Scientist: The target is thioredoxin from leotiomyceta fungi, a small redox protein, and the starting binder is a 63-residue minibinder.

Target: MSNVVTLKDKAEFDELLKSGRPVAVQAHAEWCGPCKAISPIFEKHSSNTSYSDIVFARFDTDEVADLSQELGIRSIPAFFAFKDGNKVDGVTGANPPALEALLKGLKAPNAEA

Starting binder: PLEVEAHRDRGGDWFFAFELEDGRAVRLDKPLGPDASPEELERARREARREARRYVREWRRRR

A model of the two together, with the target as the first chain:
Amino acid sequence: MSNVVTLKDKAEFDELLKSGRPVAVQAHAEWCGPCKAISPIFEKHSSNTSYSDIVFARFDTDEVADLSQELGIRSIPAFFAFKDGNKVDGVTGANPPALEALLKGLKAPNAEA
Amino acid sequence: PLEVEAHRDRGGDWFFAFELEDGRAVRLDKPLGPDASPEELERARREARREARRYVREWRRRR
Repeated sequence: MSNVVTLKDKAEFDELLKSGRPVAVQAHAEWCGPCKAISPIFEKHSSNTSYSDIVFARFDTDEVADLSQELGIRSIPAFFAFKDGNKVDGVTGANPPALEALLKGLKAPNAEA
Repeated sequence: PLEVEAHRDRGGDWFFAFELEDGRAVRLDKPLGPDASPEELERARREARREARRYVREWRRRR
């Protein structure tokens, strides 16, 4: 069972960031083969109790083009980590180890850079 | 060789996209109208392939 919220517009994304919880967002599109390869992995992470404090979301870059432009997306899949409404990390490409590192960094409490 | 694929957007316009070996996919932003002929599509595909190759070359130089 997946706990990934599908965002249909930028307003839903903005509301999600107001939750106060860390947010992990996948940007994808239906034409994107690599997106299809990594989406099940992202979905599996959304049900991992180690990441229970993280809100998992996704949006289609063609459907929510204003958000895609705001995030500066030039290739997909792309993953973004947000804390307190601010982007703190990003990964591009179907790279499961990099995605896991992003999630681990997102759940770590205030580790200093 | 680098392959580009043609797709239609919700407005019916054609666009091209390609996949990279590092697991990324890229959409090219040169749409072609919905009434494009097969010849126009093939010409646009060849141009899109050249642009995709430039994208890959430029991206690799930044790394």

Where do they meet?

Colleague: The binder's third strand forms backbone hydrogen bonds with the target's Ile76 and Ala94, while its sheet covers the target's Trp31 and Pro34. The target's Asp62, Glu63, Arg74 and Ser75 offer polar partners. All structures and binding outcomes here are computed, not measured. Each trial makes changes to the binder and is compared with the parent, the best design so far.

Scientist: With p.Arg10Lys, p.Arg27Ala and p.Tyr55Trp, should we expect improvement?

Colleague: No, expect a large decline. No reliable pose emerges, so any explanation is tentative. In the parent, Arg27 lies against the target's Trp31 and forms a salt bridge with Asp62. Alanine lacks that reach and charge.

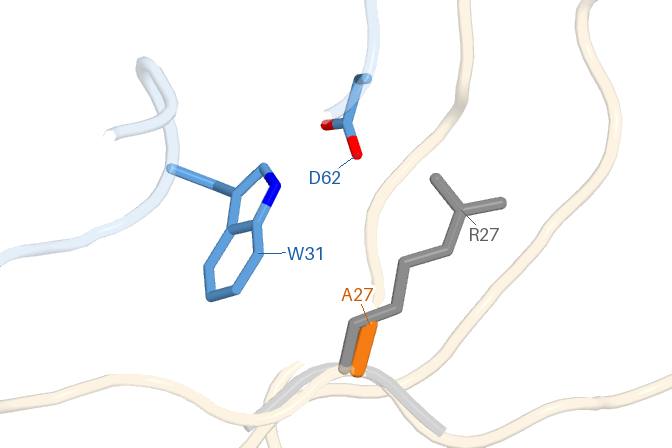
The p.Arg27Ala change, overlaid on the parent's pose, near target Trp31 and Asp62, with the old side chain gray, the new orange and target residues blue. Dashes in these pictures mark polar contacts in a single prediction; some don't hold up in repeat predictions, and the text doesn't count them.

Scientist: Is the p.Glu3Pro, p.Arg10Lys, p.Pro31Gly variant predicted to bind worse?

Colleague: No, they're comparable. In a binder loop, Lys10 forms a salt bridge with the target's Glu63, which arginine only rested against. The other two loop positions make no lasting target contact. The parent stays.

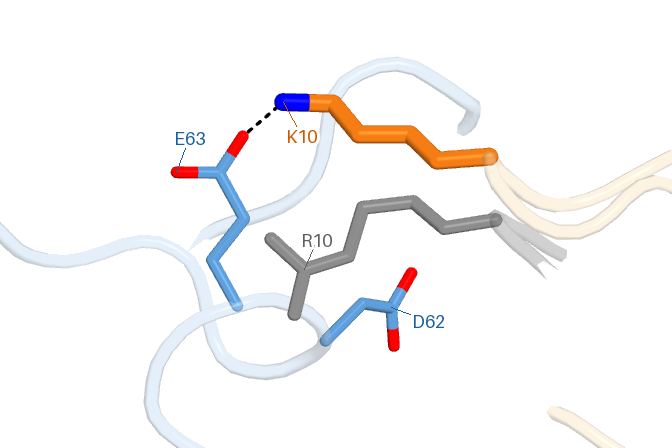
The p.Arg10Lys change near target Asp62 and Glu63.

Scientist: Do the predictions favor p.Arg10Lys, p.Leu41Val and p.Arg54Ala over the parent?

Colleague: No, they're roughly equal. The salt bridge to the target's Glu63 reappears, apparently adding little, and binder helix positions 41 and 54 stay clear of the target.

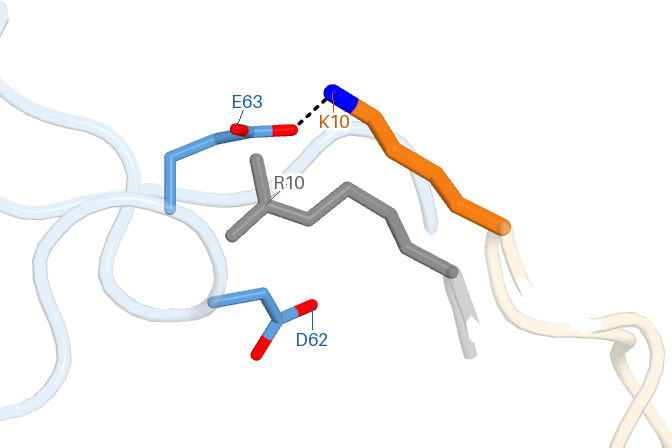
The p.Arg10Lys change beside target Asp62 and Glu63.

Scientist: Should p.Ala25Arg, p.Tyr55Thr and p.Arg62Glu improve binding?

Colleague: No, expect a steep decline, with no dependable pose. Glutamate could relieve repulsion between binder Arg62 and target Arg74. But binder Ala25 nestles against the target's Trp31, Cys32 and Pro34, where arginine probably cannot fit.

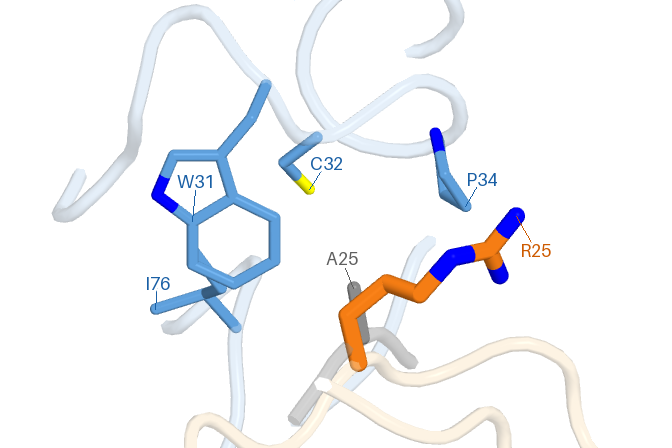
The p.Ala25Arg change with target Trp31, Cys32, Pro34 and Ile76.

Scientist: Is predicted binding worse with p.Arg24Gln, p.Ala25Tyr and p.Tyr55Gln?

Colleague: Yes, worse, and the placement is uncertain. Binder Arg24 had hydrogen-bonded to the target's Ser75, and Ala25 to the backbone of Ile76. A bulky ring at 25 may pry the backbones apart, though the other changes could contribute.

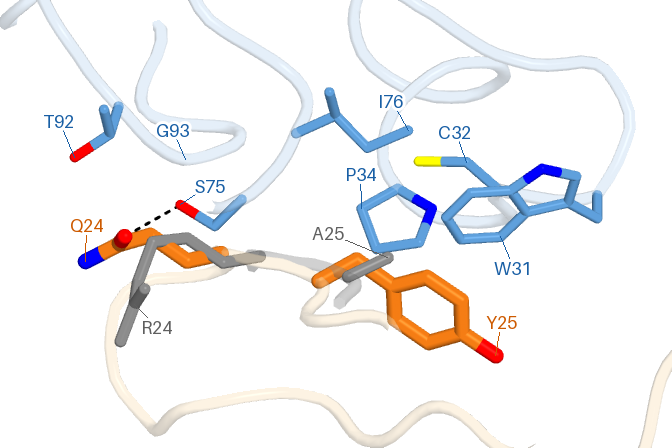
The p.Arg24Gln and p.Ala25Tyr changes with target Trp31, Cys32, Pro34, Ser75, Ile76, Thr92 and Gly93.

Scientist: Are p.Arg10Glu, p.Ala25Thr and p.Tyr55Arg a predicted improvement?

Colleague: No, a big step backward, without a trustworthy pose. Threonine's branch may crowd the snug position 25. Charge is also suspect: Glu10 would face the target's Glu63, and Arg55 would lie near its Arg74.

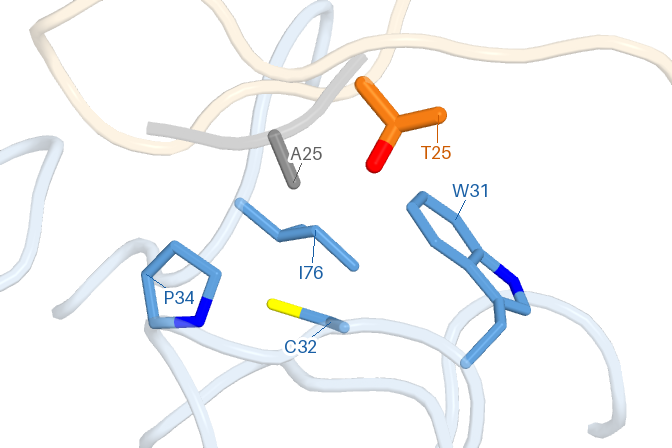
The p.Ala25Thr change, overlaid on the parent's pose, with target Trp31, Cys32, Pro34 and Ile76.

Scientist: If we introduce p.Arg10Lys, p.Arg24Ser and p.Arg53Glu, should the binder improve?

Colleague: Yes, a large improvement is expected, and this becomes the parent. Ser24 keeps the hydrogen bond to the target's Ser75 and trades contact with Thr92 and Gly93 for Ile76. Lys10 pairs with the target's Glu63, while Glu53 has no steady partner. The target's Arg74 gains a backbone hydrogen bond with binder Arg27 and packing from Tyr55. Perhaps the smaller serine lets the strand settle, but no trial isolates it.

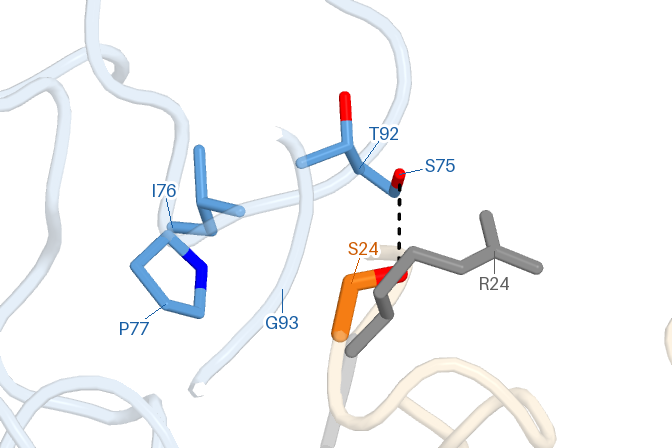
The p.Arg24Ser change with target Ser75, Ile76, Pro77, Thr92 and Gly93.

Scientist: Is the p.Lys10Arg, p.Ser24Glu, p.Lys30Tyr variant predicted to be weaker than this parent?

Colleague: Yes, much weaker. Arg10 keeps the salt bridge to the target's Glu63, and Tyr30 has no steady contact. Glu24 still bonds to the target's Ser75 but leaves Ile76 for Thr92 and Gly93, as the original arginine did, suggesting that length matters.

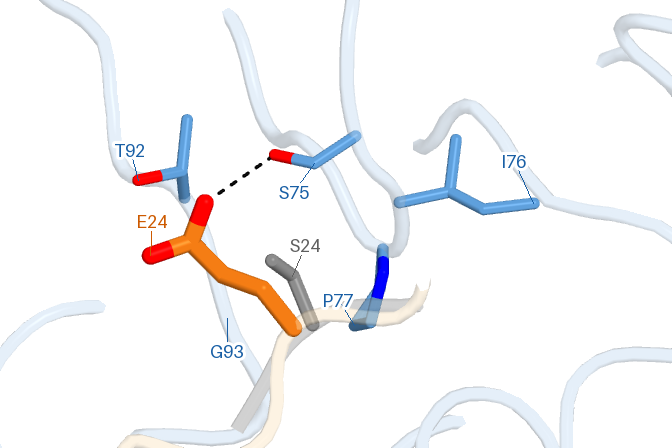
The p.Ser24Glu change with target Ser75, Ile76, Pro77, Thr92 and Gly93.

Scientist: Do the predictions put p.His7Tyr, p.Ser24Glu and p.Asp29Arg ahead?

Colleague: No, behind. Tyr7, on the binder's first strand, meets the target's Trp31 as histidine did. Arg29 loses aspartate's faint contact with the target's Arg74, and Glu24 again gives up Ile76, a possible shared cause.

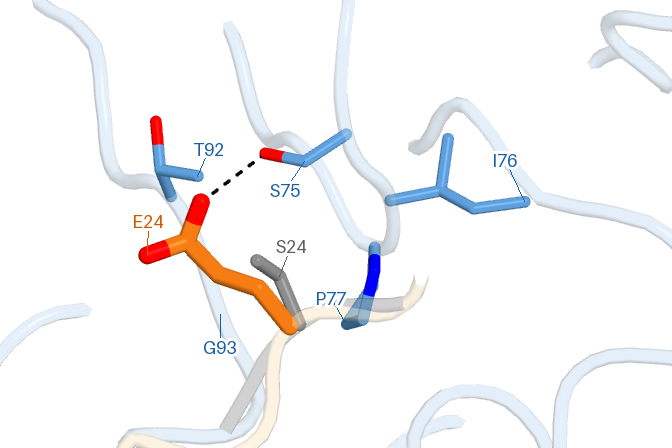
The p.Ser24Glu change near target Ser75, Ile76, Pro77, Thr92 and Gly93.

Scientist: Should we expect a gain from p.Lys10Arg, p.Glu19Lys and p.Leu28Gln?

Colleague: No, expect no meaningful difference. Arg10 still pairs with the target's Glu63, and Gln28 gives up only a grazing contact with Arg74. On the binder's second strand, Lys19 rests on the target's Pro34 as glutamate did, so charge seems unimportant there.

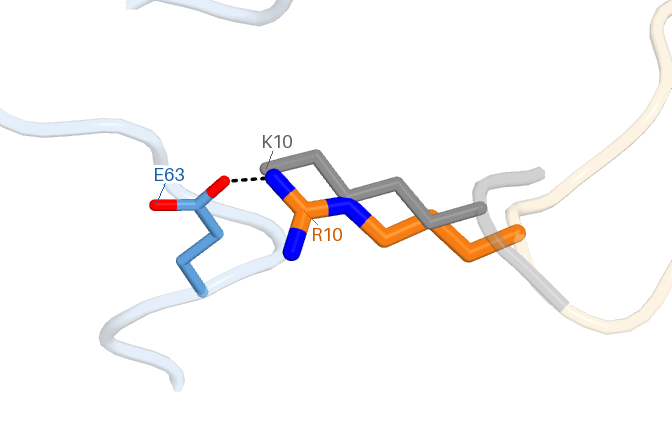
The p.Lys10Arg change with target Glu63.

Scientist: Do p.His7Asn, p.Gly23Ala and p.Asp29Glu weaken predicted binding?

Colleague: No, it's comparable. Ala23 keeps the backbone hydrogen bond to the target's Ala94 and adds packing there. Asn7 only brushes the target's Trp31, and Arg74 loses its light contact with position 29 and its backbone bond with binder Arg27. Gains and losses may cancel.

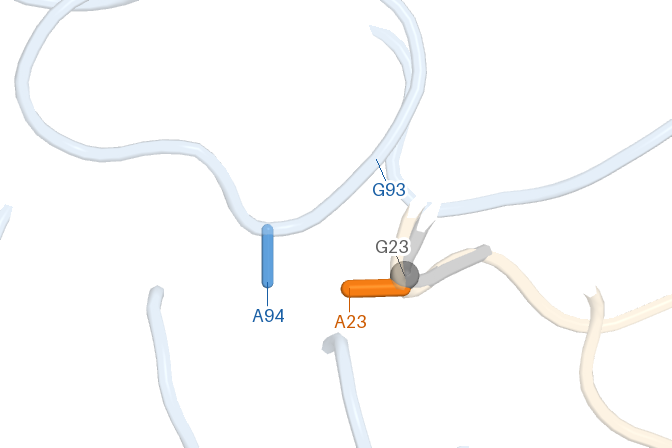
The p.Gly23Ala change with target Gly93 and Ala94.

Scientist: Is the p.Ala17Glu, p.Ala25Pro, p.Val26Ile variant a predicted advance?

Colleague: No, a major setback, with no credible pose. Proline lacks the amide hydrogen that position 25 could donate to the target's Ile76 backbone. Glu17 would also put charge against the target's Trp31, and Ile26 more bulk against Ser75.

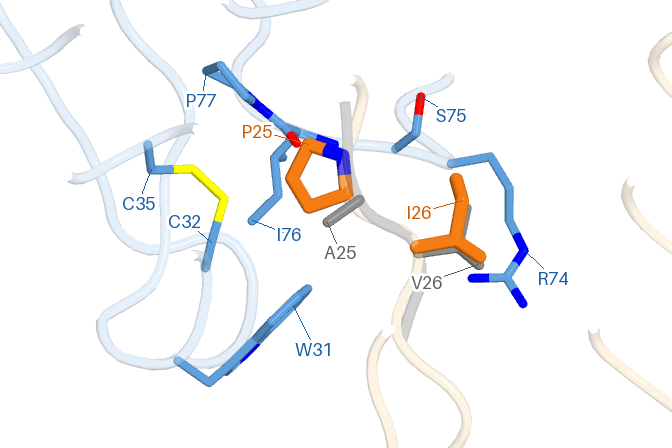
The p.Ala25Pro and p.Val26Ile changes, overlaid on the parent's pose, with target Trp31, Cys32, Cys35 and Arg74 through Pro77.

Scientist: Should p.His7Tyr, p.Lys10Pro and p.Ser24Glu help?

Colleague: No, expect a large decline. Tyr7 adds a hydrogen bond to the target's Trp31 backbone, but Pro10 loses Glu63 and Glu24 loses Ile76. Those losses seem to outweigh the new bond.

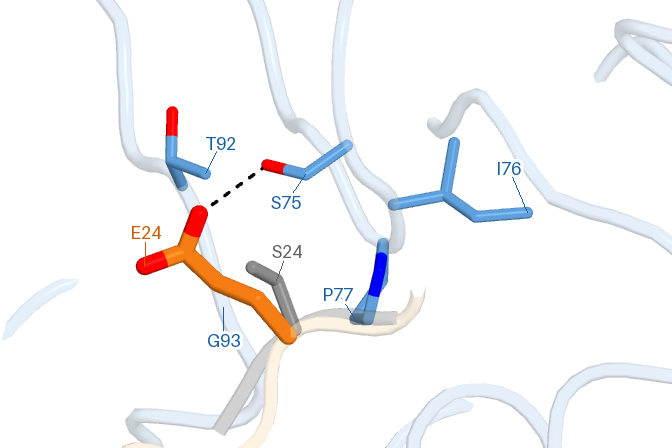
The p.Ser24Glu change beside target Ser75, Ile76, Pro77, Thr92 and Gly93.

Scientist: Is the p.Phe15Tyr, p.Val26Ala, p.Tyr55Phe variant a poorer binder in the predictions?

Colleague: Yes, far poorer. Tyr15 and Phe55 keep their contacts with the target's Trp31 and Arg74, but Ala26 only skims Ser75, where valine sat firmly. Binder Lys10 loses its salt bridge, Ala25 its contact with the target's Trp31, and Arg27 its backbone bond. Valine favors strands and may hold this one in place.

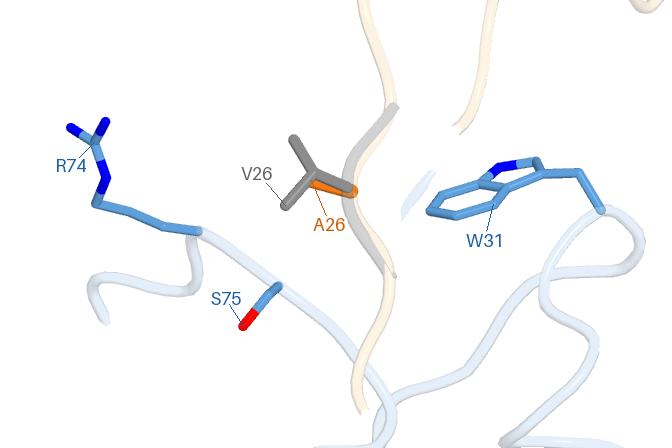
The p.Val26Ala change with target Trp31, Arg74 and Ser75.

Scientist: Are p.Glu19Met, p.Gly23Asn and p.Arg27Val predicted to beat the parent?

Colleague: No, they fall far behind. Met19 still meets the target's Pro34, and Asn23 keeps the bond to Ala94. Val27 touches the target's Trp31 but loses the Asp62 salt bridge and Arg74 backbone bond, while binder Val26 leaves Ser75. Losing arginine is the likeliest cause.

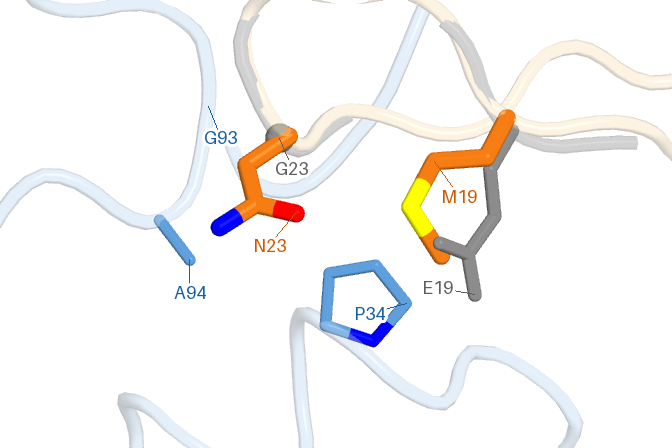
The p.Gly23Asn and p.Glu19Met changes with target Pro34, Gly93 and Ala94.

Scientist: Would we expect improvement from p.His7Ser, p.Lys10Arg and p.Ala17Leu?

Colleague: No, expect a decline. Ser7 loses the target's Trp31, and Arg10 loses Glu63. Leu17 still touches that tryptophan, but binder Ala25 no longer does, and Arg27's backbone bond goes. The larger leucine may push the sheet away.

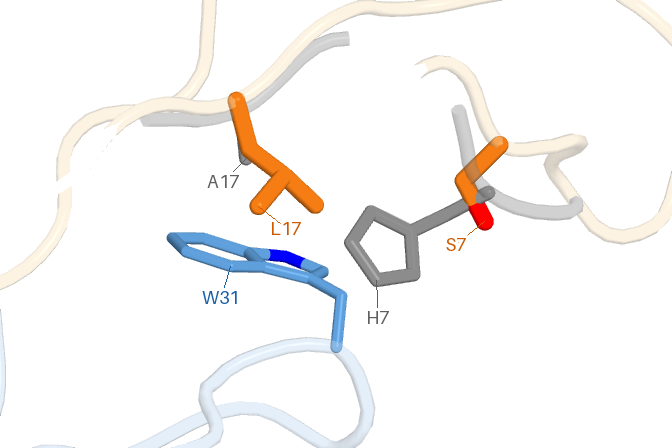
The p.Ala17Leu and p.His7Ser changes with target Trp31.

Scientist: Is modelled binding worse with p.Glu5Arg, p.Ser24Glu and p.Lys30Leu?

Colleague: Yes, worse. Binder positions 5 and 30 make no steady contact before or after, which points toward Glu24, once more reaching the target's Thr92 instead of Ile76.

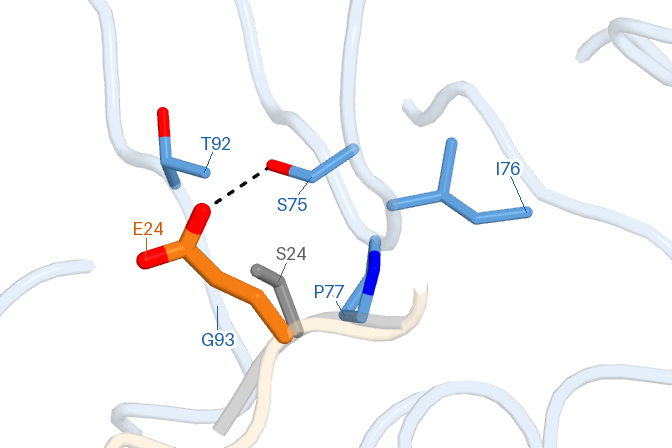
The p.Ser24Glu change alongside target Ser75, Ile76, Pro77, Thr92 and Gly93.

Scientist: Do the predictions prefer p.Lys10Asn, p.Arg27Tyr and p.Asp29Val to the parent?

Colleague: No, they're a large step backward, and the pose is unresolved. Neutral Asn10 and Tyr27 cannot form salt bridges with the target's Glu63 and Asp62, which plausibly matters more than Asp29's slight contact with Arg74.

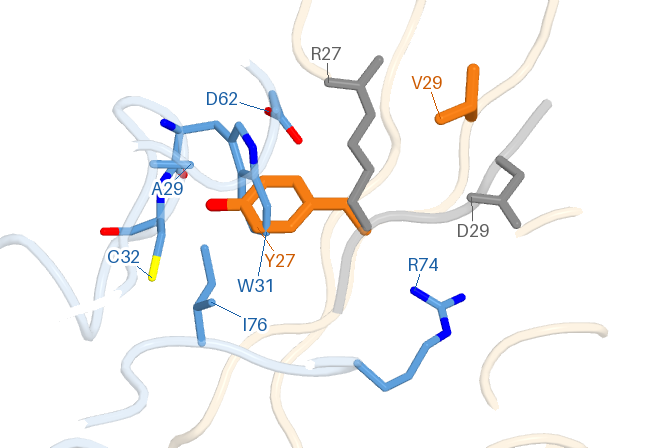
The p.Arg27Tyr and p.Asp29Val changes, overlaid on the parent's pose, with target Ala29, Trp31, Cys32, Asp62, Arg74 and Ile76.

Scientist: With p.Glu3Pro, p.Pro31Gly and p.Leu41Val, should we expect improvement?

Colleague: Yes, improvement is expected, and all three are kept. None of these binder positions steadily touches the target, so contacts don't explain it. Each also appeared earlier in a combination that made no real difference.

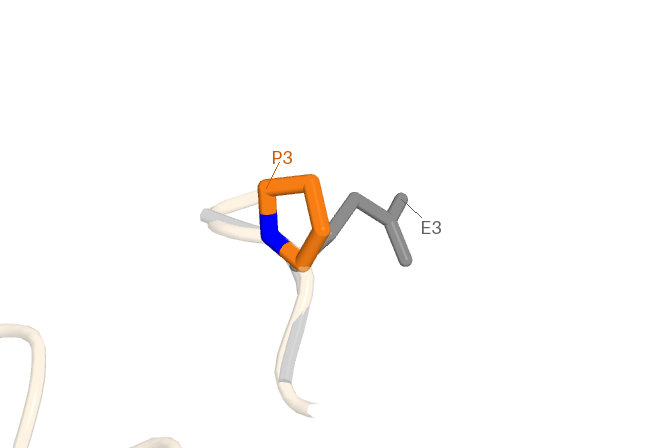
The p.Glu3Pro change, with no target residue close enough to draw.

Scientist: Which design is best overall?

Colleague: That one, carrying p.Glu3Pro, p.Arg10Lys, p.Arg24Ser, p.Pro31Gly, p.Leu41Val and p.Arg53Glu. It is predicted to bind far better than the start, with a confidently modelled interface.

Final binder: PLPVEAHRDKGGDWFFAFELEDGSAVRLDKGLGPDASPEEVERARREARREAERYVREWRRRR

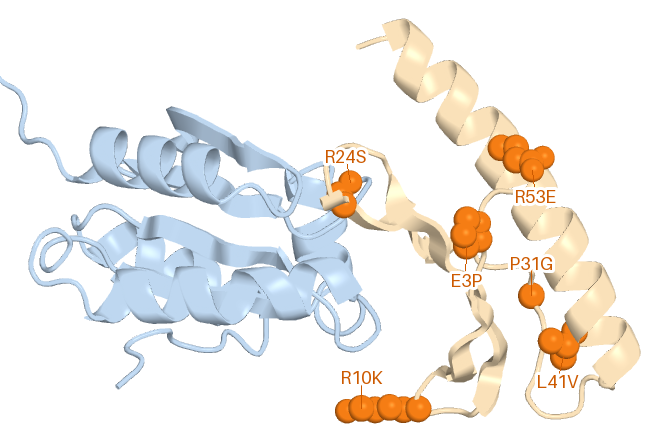
The final complex, with the target pale blue, the binder pale orange and side chains that differ from the start as orange spheres.

Scientist: So what does this target want from a binder?

Colleague: The predictions favor a close-fitting strand, with backbone bonds from binder position 23 to target Ala94 and from 25 to Ile76. They favor glycine or alanine at 23, small polar serine at 24, alanine at 25, and valine at 26 against the target's Ser75. Binder Arg27 both covers the target's Trp31 and pairs with Asp62, while His7, Phe15 and a small Ala17 complete the packing around that tryptophan. A positive side chain at 10 suits the target's Glu63, and position 19 accepts either charge against Pro34.

They disfavor glutamate at 24, bulk or proline at 25 and replacing Arg27, and more tentatively enlarging Ala17 or trimming Val26. Since changes always come in groups, the recurring patterns are the firmest guide.